# Exploring a nanobody interface with a DUF1488 protein

The target is a DUF1488 domain-containing protein from Burkholderiaceae. The site combines a helix bearing both hydrophobic and polar side chains, a short strand near the N-terminus, and the C-terminal tail.

Target sequence: MPLPSIYLTAPMASTDSEIWFSAFGFGWGYAAYALTPDTLREHLGAADTSHRQLLLAFELNRQRILRAVALCPLPLDGERVTLLPSDL

Starting nanobody: QGQLVESGGGLVQPGGSLRLSCADAGDTFSLSFFAWYRQAPGKERELVARISSDGSTNYADFVKGRFTISRDNAKSTLYLQMNSLKPEDTAMYYCARFEDDPSGYSLTRYWGQGTRVTVSA

Here is the predicted structure of the unmutated complex.
Amino acid sequence: MPLPSIYLTAPMASTDSEIWFSAFGFGWGYAAYALTPDTLREHLGAADTSHRQLLLAFELNRQRILRAVALCPLPLDGERVTLLPSDL
Amino acid sequence: QGQLVESGGGLVQPGGSLRLSCADAGDTFSLSFFAWYRQAPGKERELVARISSDGSTNYADFVKGRFTISRDNAKSTLYLQMNSLKPEDTAMYYCARFEDDPSGYSLTRYWGQGTRVTVSA
Repeated sequence: MPLPSIYLTAPMASTDSEIWFSAFGFGWGYAAYALTPDTLREHLGAADTSHRQLLLAFELNRQRILRAVALCPLPLDGERVTLLPSDL
Repeated sequence: QGQLVESGGGLVQPGGSLRLSCADAGDTFSLSFFAWYRQAPGKERELVARISSDGSTNYADFVKGRFTISRDNAKSTLYLQMNSLKPEDTAMYYCARFEDDPSGYSLTRYWGQGTRVTVSA
């Protein structure tokens, strides 16, 4: 039986300048996530809080973000989870 | 397909120490990142510690300096040094290898079979 893989969806910027995305995998599950502009600037290298810079920081750190998601327990309540700097 | 084999578990008294090992037969050890998890009976598997390919480490809050994760890339072996063991540390301990795409597109998690740690008087 193949081991489950985990994938990230493409990110989108919310009107509050959070970066929203989801993770999914057959045999693993589904969960929705957010990164705040502060986390993207302070820990993931965004140059400013423009949507373009936040989305770029996400894409440049996609591997690190996916690793953080895979290490955390799968949320049970279906609500979007904000990844904290301690998760990264 | 790479296989993870844990060893070093056993019965130990409170305050004692154990060193867990996880041998990885795969050829991508130096590029992978690893974690130790534990699962006590009736509980969900929980993260204990993680170590990235560059040696950076992170620990769950309950570890409080008692455990040390390390890796020896030359021996393709992951370690968990556990000191000051408590009865609540009693669990099956699993190593996990994470194999991922550098672009961050996908990640696959591999589990070992586990090694049992029992801390009791």

The structures and binding effects described here may be plausible, but all are computed rather than measured. Residues are numbered sequentially along each chain, not by an antibody scheme.

At the start, nanobody F33, L47, R50 and F98 surround target L71 on the helix. In CDR3, D100 forms a salt bridge with target R67, and L107 pairs its backbone with that of target I6. Each trial mutates the working design, the best nanobody so far, and is compared with it. Mutations carry forward only where stated.

## 1. S52->T

What does S52->T, an extra methyl group in CDR2, do?

Result: Predicted affinity falls. S52 has no stable contact with the target, and the mutant cannot be placed reliably, so the contacts leave the loss unexplained.

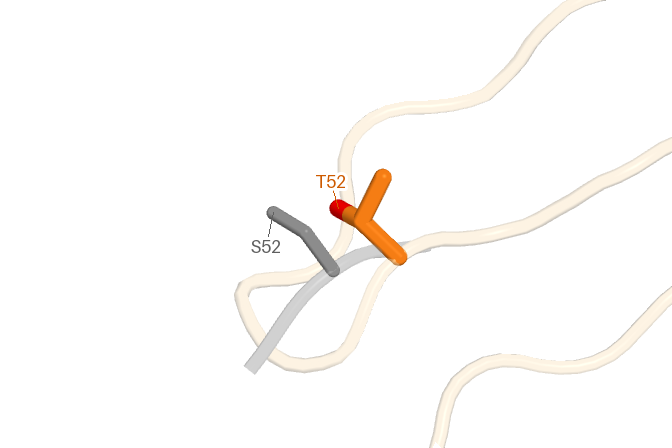
S52->T, with the old side chain gray and the new orange; target residues, blue in close-ups, are too distant to appear here. Only one of the repeated predictions is pictured each time, with dashes for its possible hydrogen bonds; some don't hold up in repeat predictions, and the text doesn't count them.

## 2. D101->H

How does D101->H, removing a negative charge from CDR3, fare?

Result: It lowers predicted affinity. Either residue only grazes target Q63, but the neighbors shift. Nanobody D100 loses its hydrogen bond to Q63, Y105 moves from target Y7 to R62, and L107 gains packing against target I6. The cost may lie in this rearrangement.

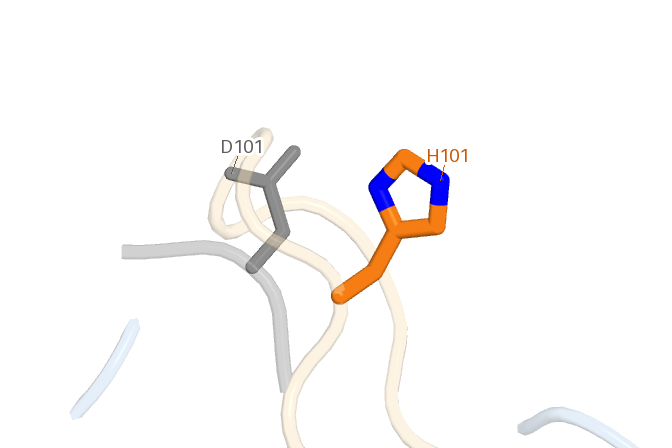
D101->H, with no target residue near enough to draw.

## 3. R109->V

What follows from R109->V in CDR3?

Result: Predicted affinity falls sharply. R109 hydrogen-bonds to the backbone of target A70, which a valine side chain cannot do. This version of the nanobody may depend on that bond, though there is no trustworthy model of the mutant complex to check.

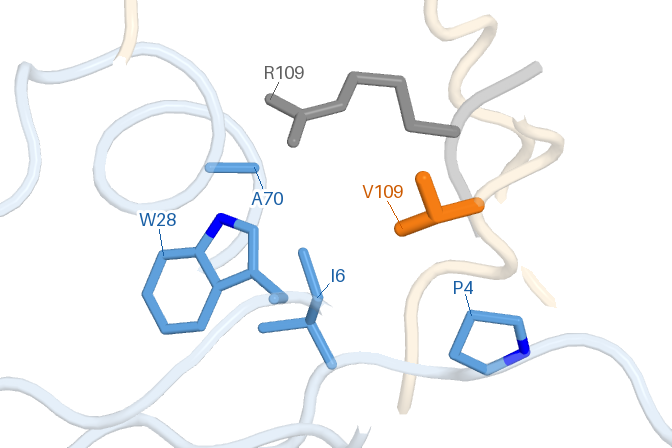
R109->V beside target P4, I6, W28 and A70.

## 4. S106->G

What happens when S106->G removes a CDR3 side chain?

Result: There is a fall in predicted affinity. Serine rests against target Y7, whereas glycine only brushes I6, Y7 and L66. Nanobody D101 gains a hydrogen bond to target Y7, but the D100 salt bridge goes, as does the packing of Y105 and L107 against target Y7 and A70, respectively. Glycine's flexibility may unsettle the loop.

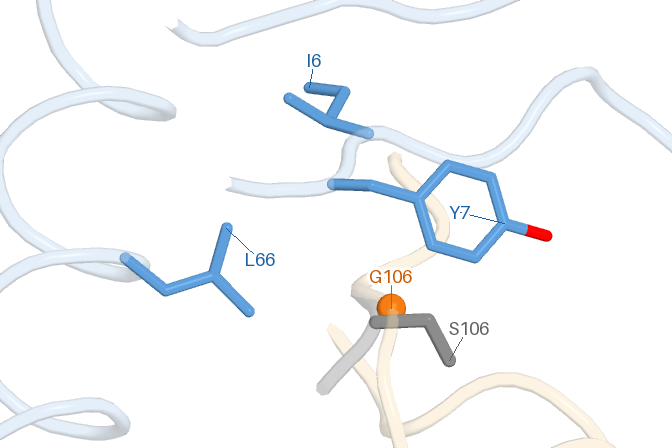
S106->G near target I6, Y7 and L66.

## 5. D101->H/R109->V

How do the mutations D101->H/R109->V behave together?

Result: Predicted affinity falls steeply. Nanobody D101 has little target contact to lose, while the R109 bond to target A70 is again removed. No reliable complex emerges, as with R109->V alone.

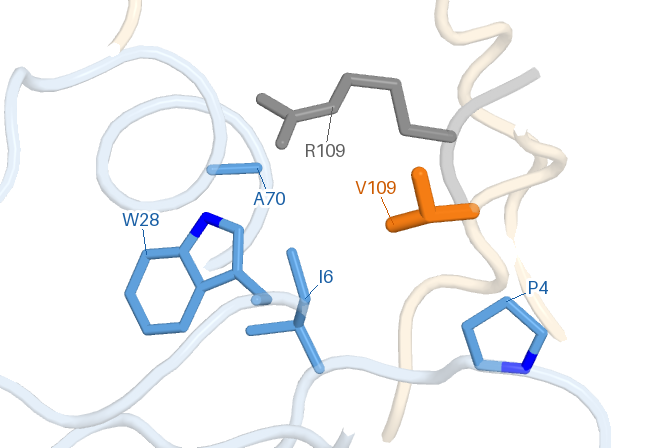
The R109->V half of the pair, with target P4, I6, W28 and A70.

## 6. F33->W/L107->V

What comes of F33->W/L107->V, a larger CDR1 ring and a shorter CDR3 side chain?

Result: Predicted affinity rises, and both mutations enter the working design. Like phenylalanine, W33 lies against target R67 and L71. V107 keeps the backbone bond to target I6 and the packing with L66 and A70, but leaves R67. Nanobody L47 and Y105 lose their packing, and D100 its hydrogen bond to target Q63. These contacts do not explain the gain, and this trial alone cannot assign it to either mutation.

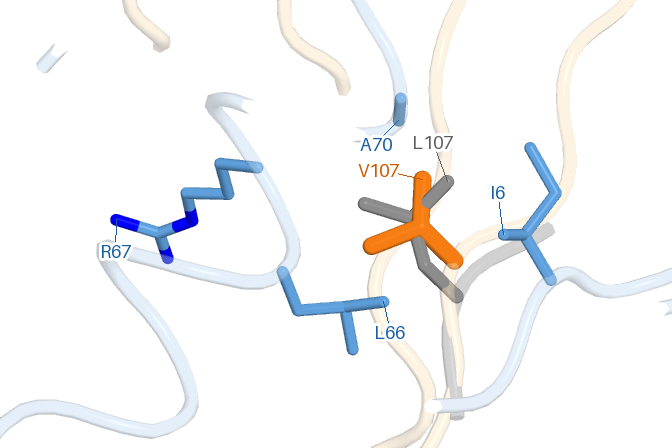
L107->V among target I6, L66, R67 and A70.

## 7. W33->P

What is the effect of W33->P in CDR1?

Result: A large fall in predicted affinity follows, with no dependable binding geometry. Proline removes the broad ring covering target R67 and L71 and also constrains the backbone. Either could be responsible.

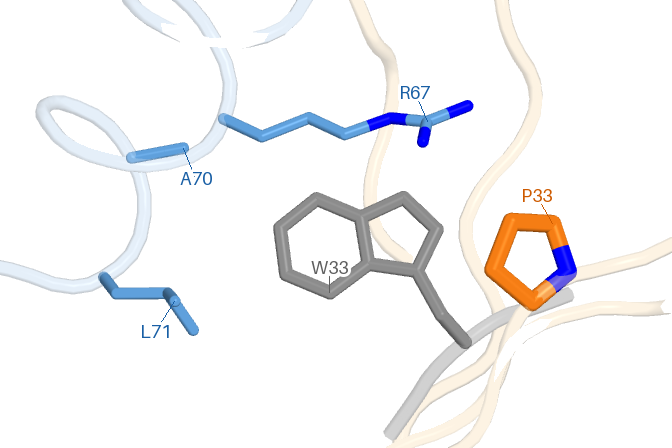
W33->P facing target R67, A70 and L71.

## 8. D101->H

What does D101->H do in the current working design?

Result: Predicted affinity is essentially unchanged. Both residues just skim target Q63, and this time no neighboring contacts shift. The hydrogen bond and packing lost in trial 2 are already absent, which may explain the difference.

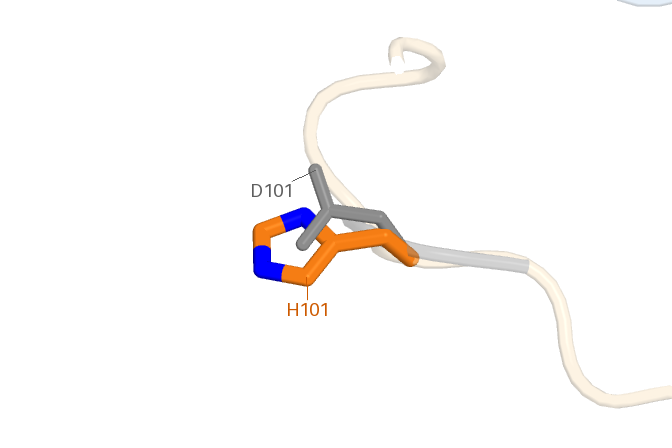
D101->H, with no target residue within drawing range.

## 9. V107->L

What happens when V107->L restores the original leucine?

Result: The reversal lowers predicted affinity. Leucine retains the backbone bond and adds packing with target I6 and R67, while nanobody L47 regains target L71. More contact is therefore no guarantee of improvement. With W33 present, valine is preferred, perhaps because its compact, beta-branched shape suits pairing with the target strand.

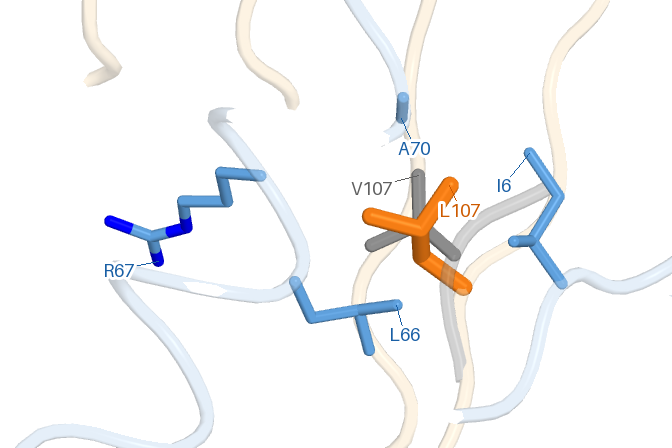
V107->L against target I6, L66, R67 and A70.

## 10. D100->N/D101->T

How does CDR3 respond to losing two negative charges through D100->N/D101->T?

Result: Predicted affinity falls a long way, and the complex cannot be modelled with confidence. Neutral asparagine cannot replace the salt bridge from D100 to target R67. That is a plausible cause, since D101 hardly reaches target Q63, but neither mutation is tested alone.

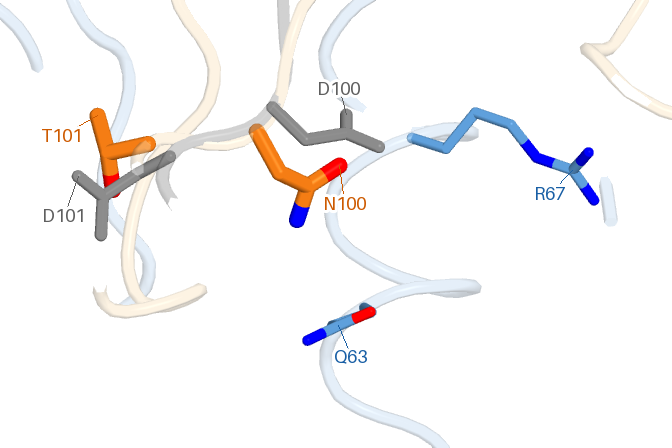
D100->N/D101->T near target Q63 and R67.

## 11. T108->S

What does trimming a CDR3 methyl group with T108->S change?

Result: Predicted affinity holds about level. Serine preserves the hydrogen bond to target S5 but gives up packing against L3, suggesting that the methyl contributes little. The working design keeps threonine.

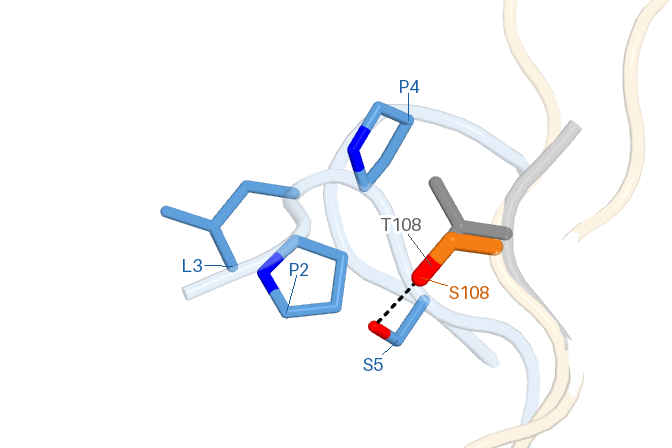
T108->S alongside target P2, L3, P4 and S5.

## 12. W33->P/V107->I

How does the combination W33->P/V107->I fare?

Result: It brings a sharp fall in predicted affinity. The ring against target R67 and L71 is gone, and the model is too uncertain to show whether nanobody I107 still pairs with target I6. Proline alone causes a large loss, so isoleucine's part is unknown.

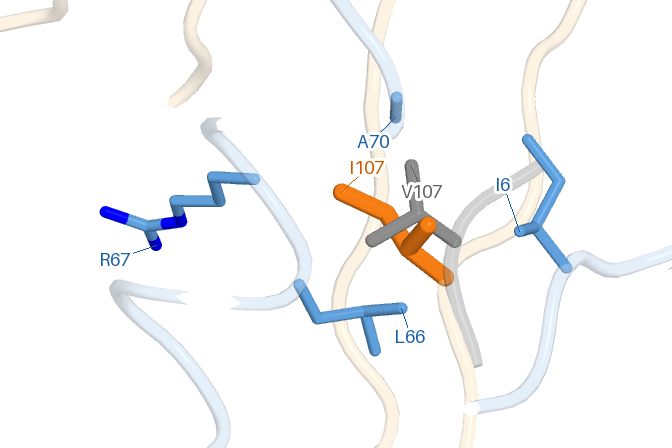
The V107->I half of the pair, with target I6, L66, R67 and A70.

## 13. A35->L

What does added bulk from A35->L do in CDR1?

Result: Predicted affinity falls heavily. Alanine sits at the edge of contact with target L71. Leucine may crowd that space or the surrounding nanobody residues, although no reliable structure confirms this.

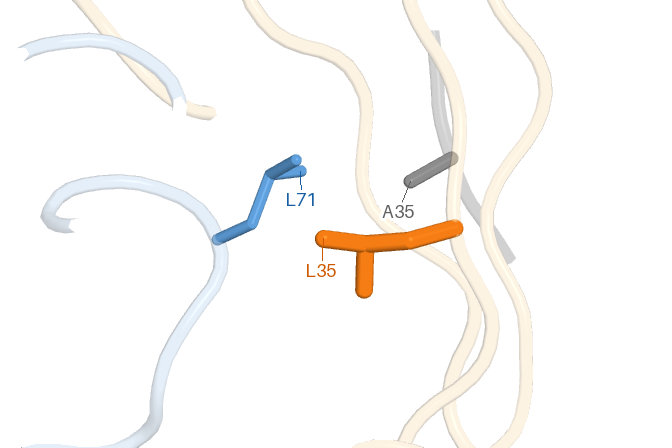
A35->L next to target L71.

## 14. R50->N

What follows when R50->N shortens and neutralizes a CDR2 side chain?

Result: Little changes in predicted affinity, and arginine stays. Asparagine still meets target L71 but loses the hydrogen bond to the L88 backbone. Renewed packing of nanobody L47 against target L71 may compensate, or the bond may matter little.

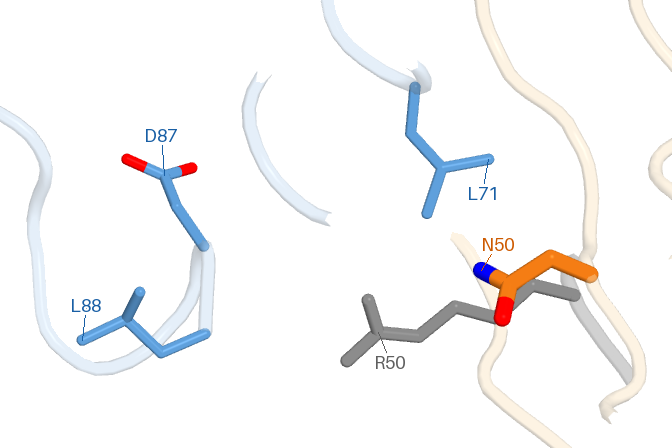
R50->N with target L71, D87 and L88.

## 15. W33->Y/V107->I

What does W33->Y/V107->I, a smaller ring and a longer branched side chain, do?

Result: Predicted affinity falls sharply. Nanobody Y33 reaches target L71 but not R67. I107 keeps the backbone bond and adds packing with target I6 and R67, as leucine does. Lost ring coverage and extra bulk are both possible causes, and the trial cannot separate them.

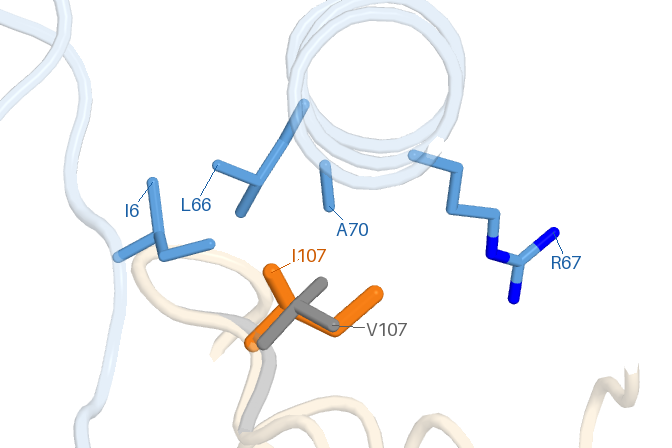
V107->I surrounded by target I6, L66, R67 and A70.

## 16. F98->V

What happens when F98->V replaces a CDR3 ring with a small hydrophobic group?

Result: Predicted affinity rises, and V98 joins the working design. It keeps contact with target A70 and L71 and adds R67. Nanobody W33 now also reaches target R64 and A68, and A35 meets target L71, suggesting that the helix settles closer. The gain comes despite lost hydrogen bonds from nanobody R50 and T108, and lost packing between V107 and target A70.

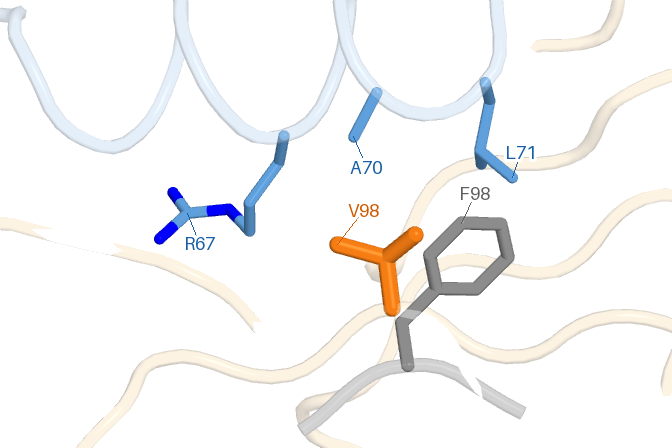
F98->V facing target R67, A70 and L71.

## 17. R109->V

How does R109->V behave alongside nanobody W33, V98 and V107?

Result: Here predicted affinity rises, and the mutation is kept. Valine trades the hydrogen bond to the backbone of target A70 for packing against that residue. Meanwhile, W33 parts from target L71 and V98 from target A70. The contrast with trial 3 suggests that the intervening mutations reseat the helix so that a small hydrophobic side chain fits here.

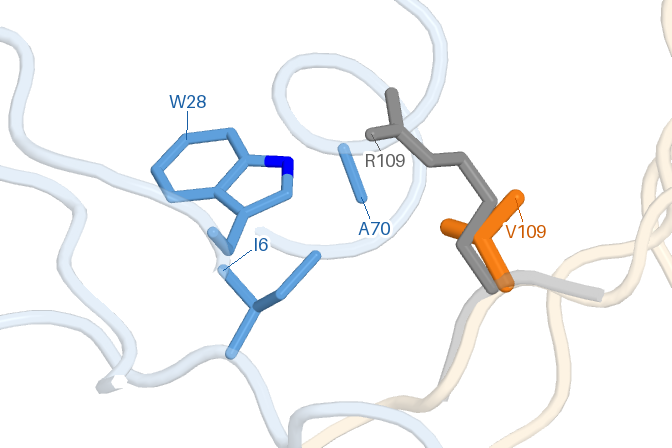
R109->V beside target I6, W28 and A70.

## The final design

The best design overall carries F33->W/F98->V/L107->V/R109->V. Its predicted affinity is far above that of the start, and its interface is modelled with confidence.

Final nanobody: QGQLVESGGGLVQPGGSLRLSCADAGDTFSLSWFAWYRQAPGKERELVARISSDGSTNYADFVKGRFTISRDNAKSTLYLQMNSLKPEDTAMYYCARVEDDPSGYSVTVYWGQGTRVTVSA

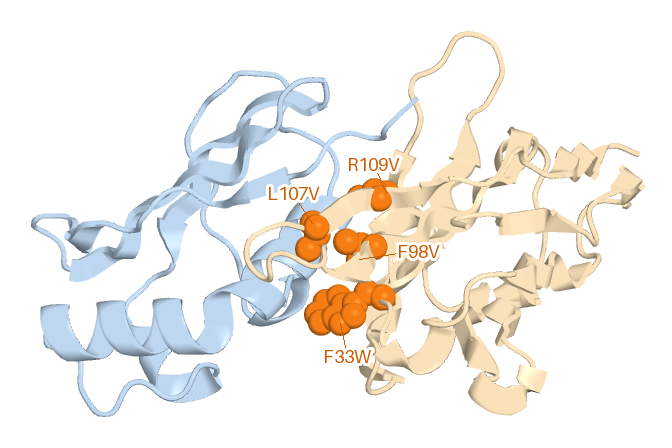
The final complex, with the target pale blue, the nanobody pale orange and the side chains that differ from the start as orange spheres.

## What does this target want from a binder?

The predictions favor a broad ring and compact hydrophobic side chains around the target helix. Nanobody W33 covers target R64, R67 and A68, while nanobody A35, Y37, R50 and V98 enclose target L71. V107 pairs its backbone with target I6 and rests against L66. V109 suits target A70, but is favored only in the design already carrying the other mutations.

Among the polar contacts, the models support keeping acidic D100 opposite target Q63 and R67, and S106 against target Y7. Nanobody positions 50 and 108 tolerate the smaller polar residues tried, while tolerance of histidine at 101 depends on the background.

The nanobody changes to avoid, on these predictions, are proline at 33, leucine at 35, threonine at 52, glycine at 106, neutralizing 100 and 101 together, and returning to bulkier side chains at 98 or 107.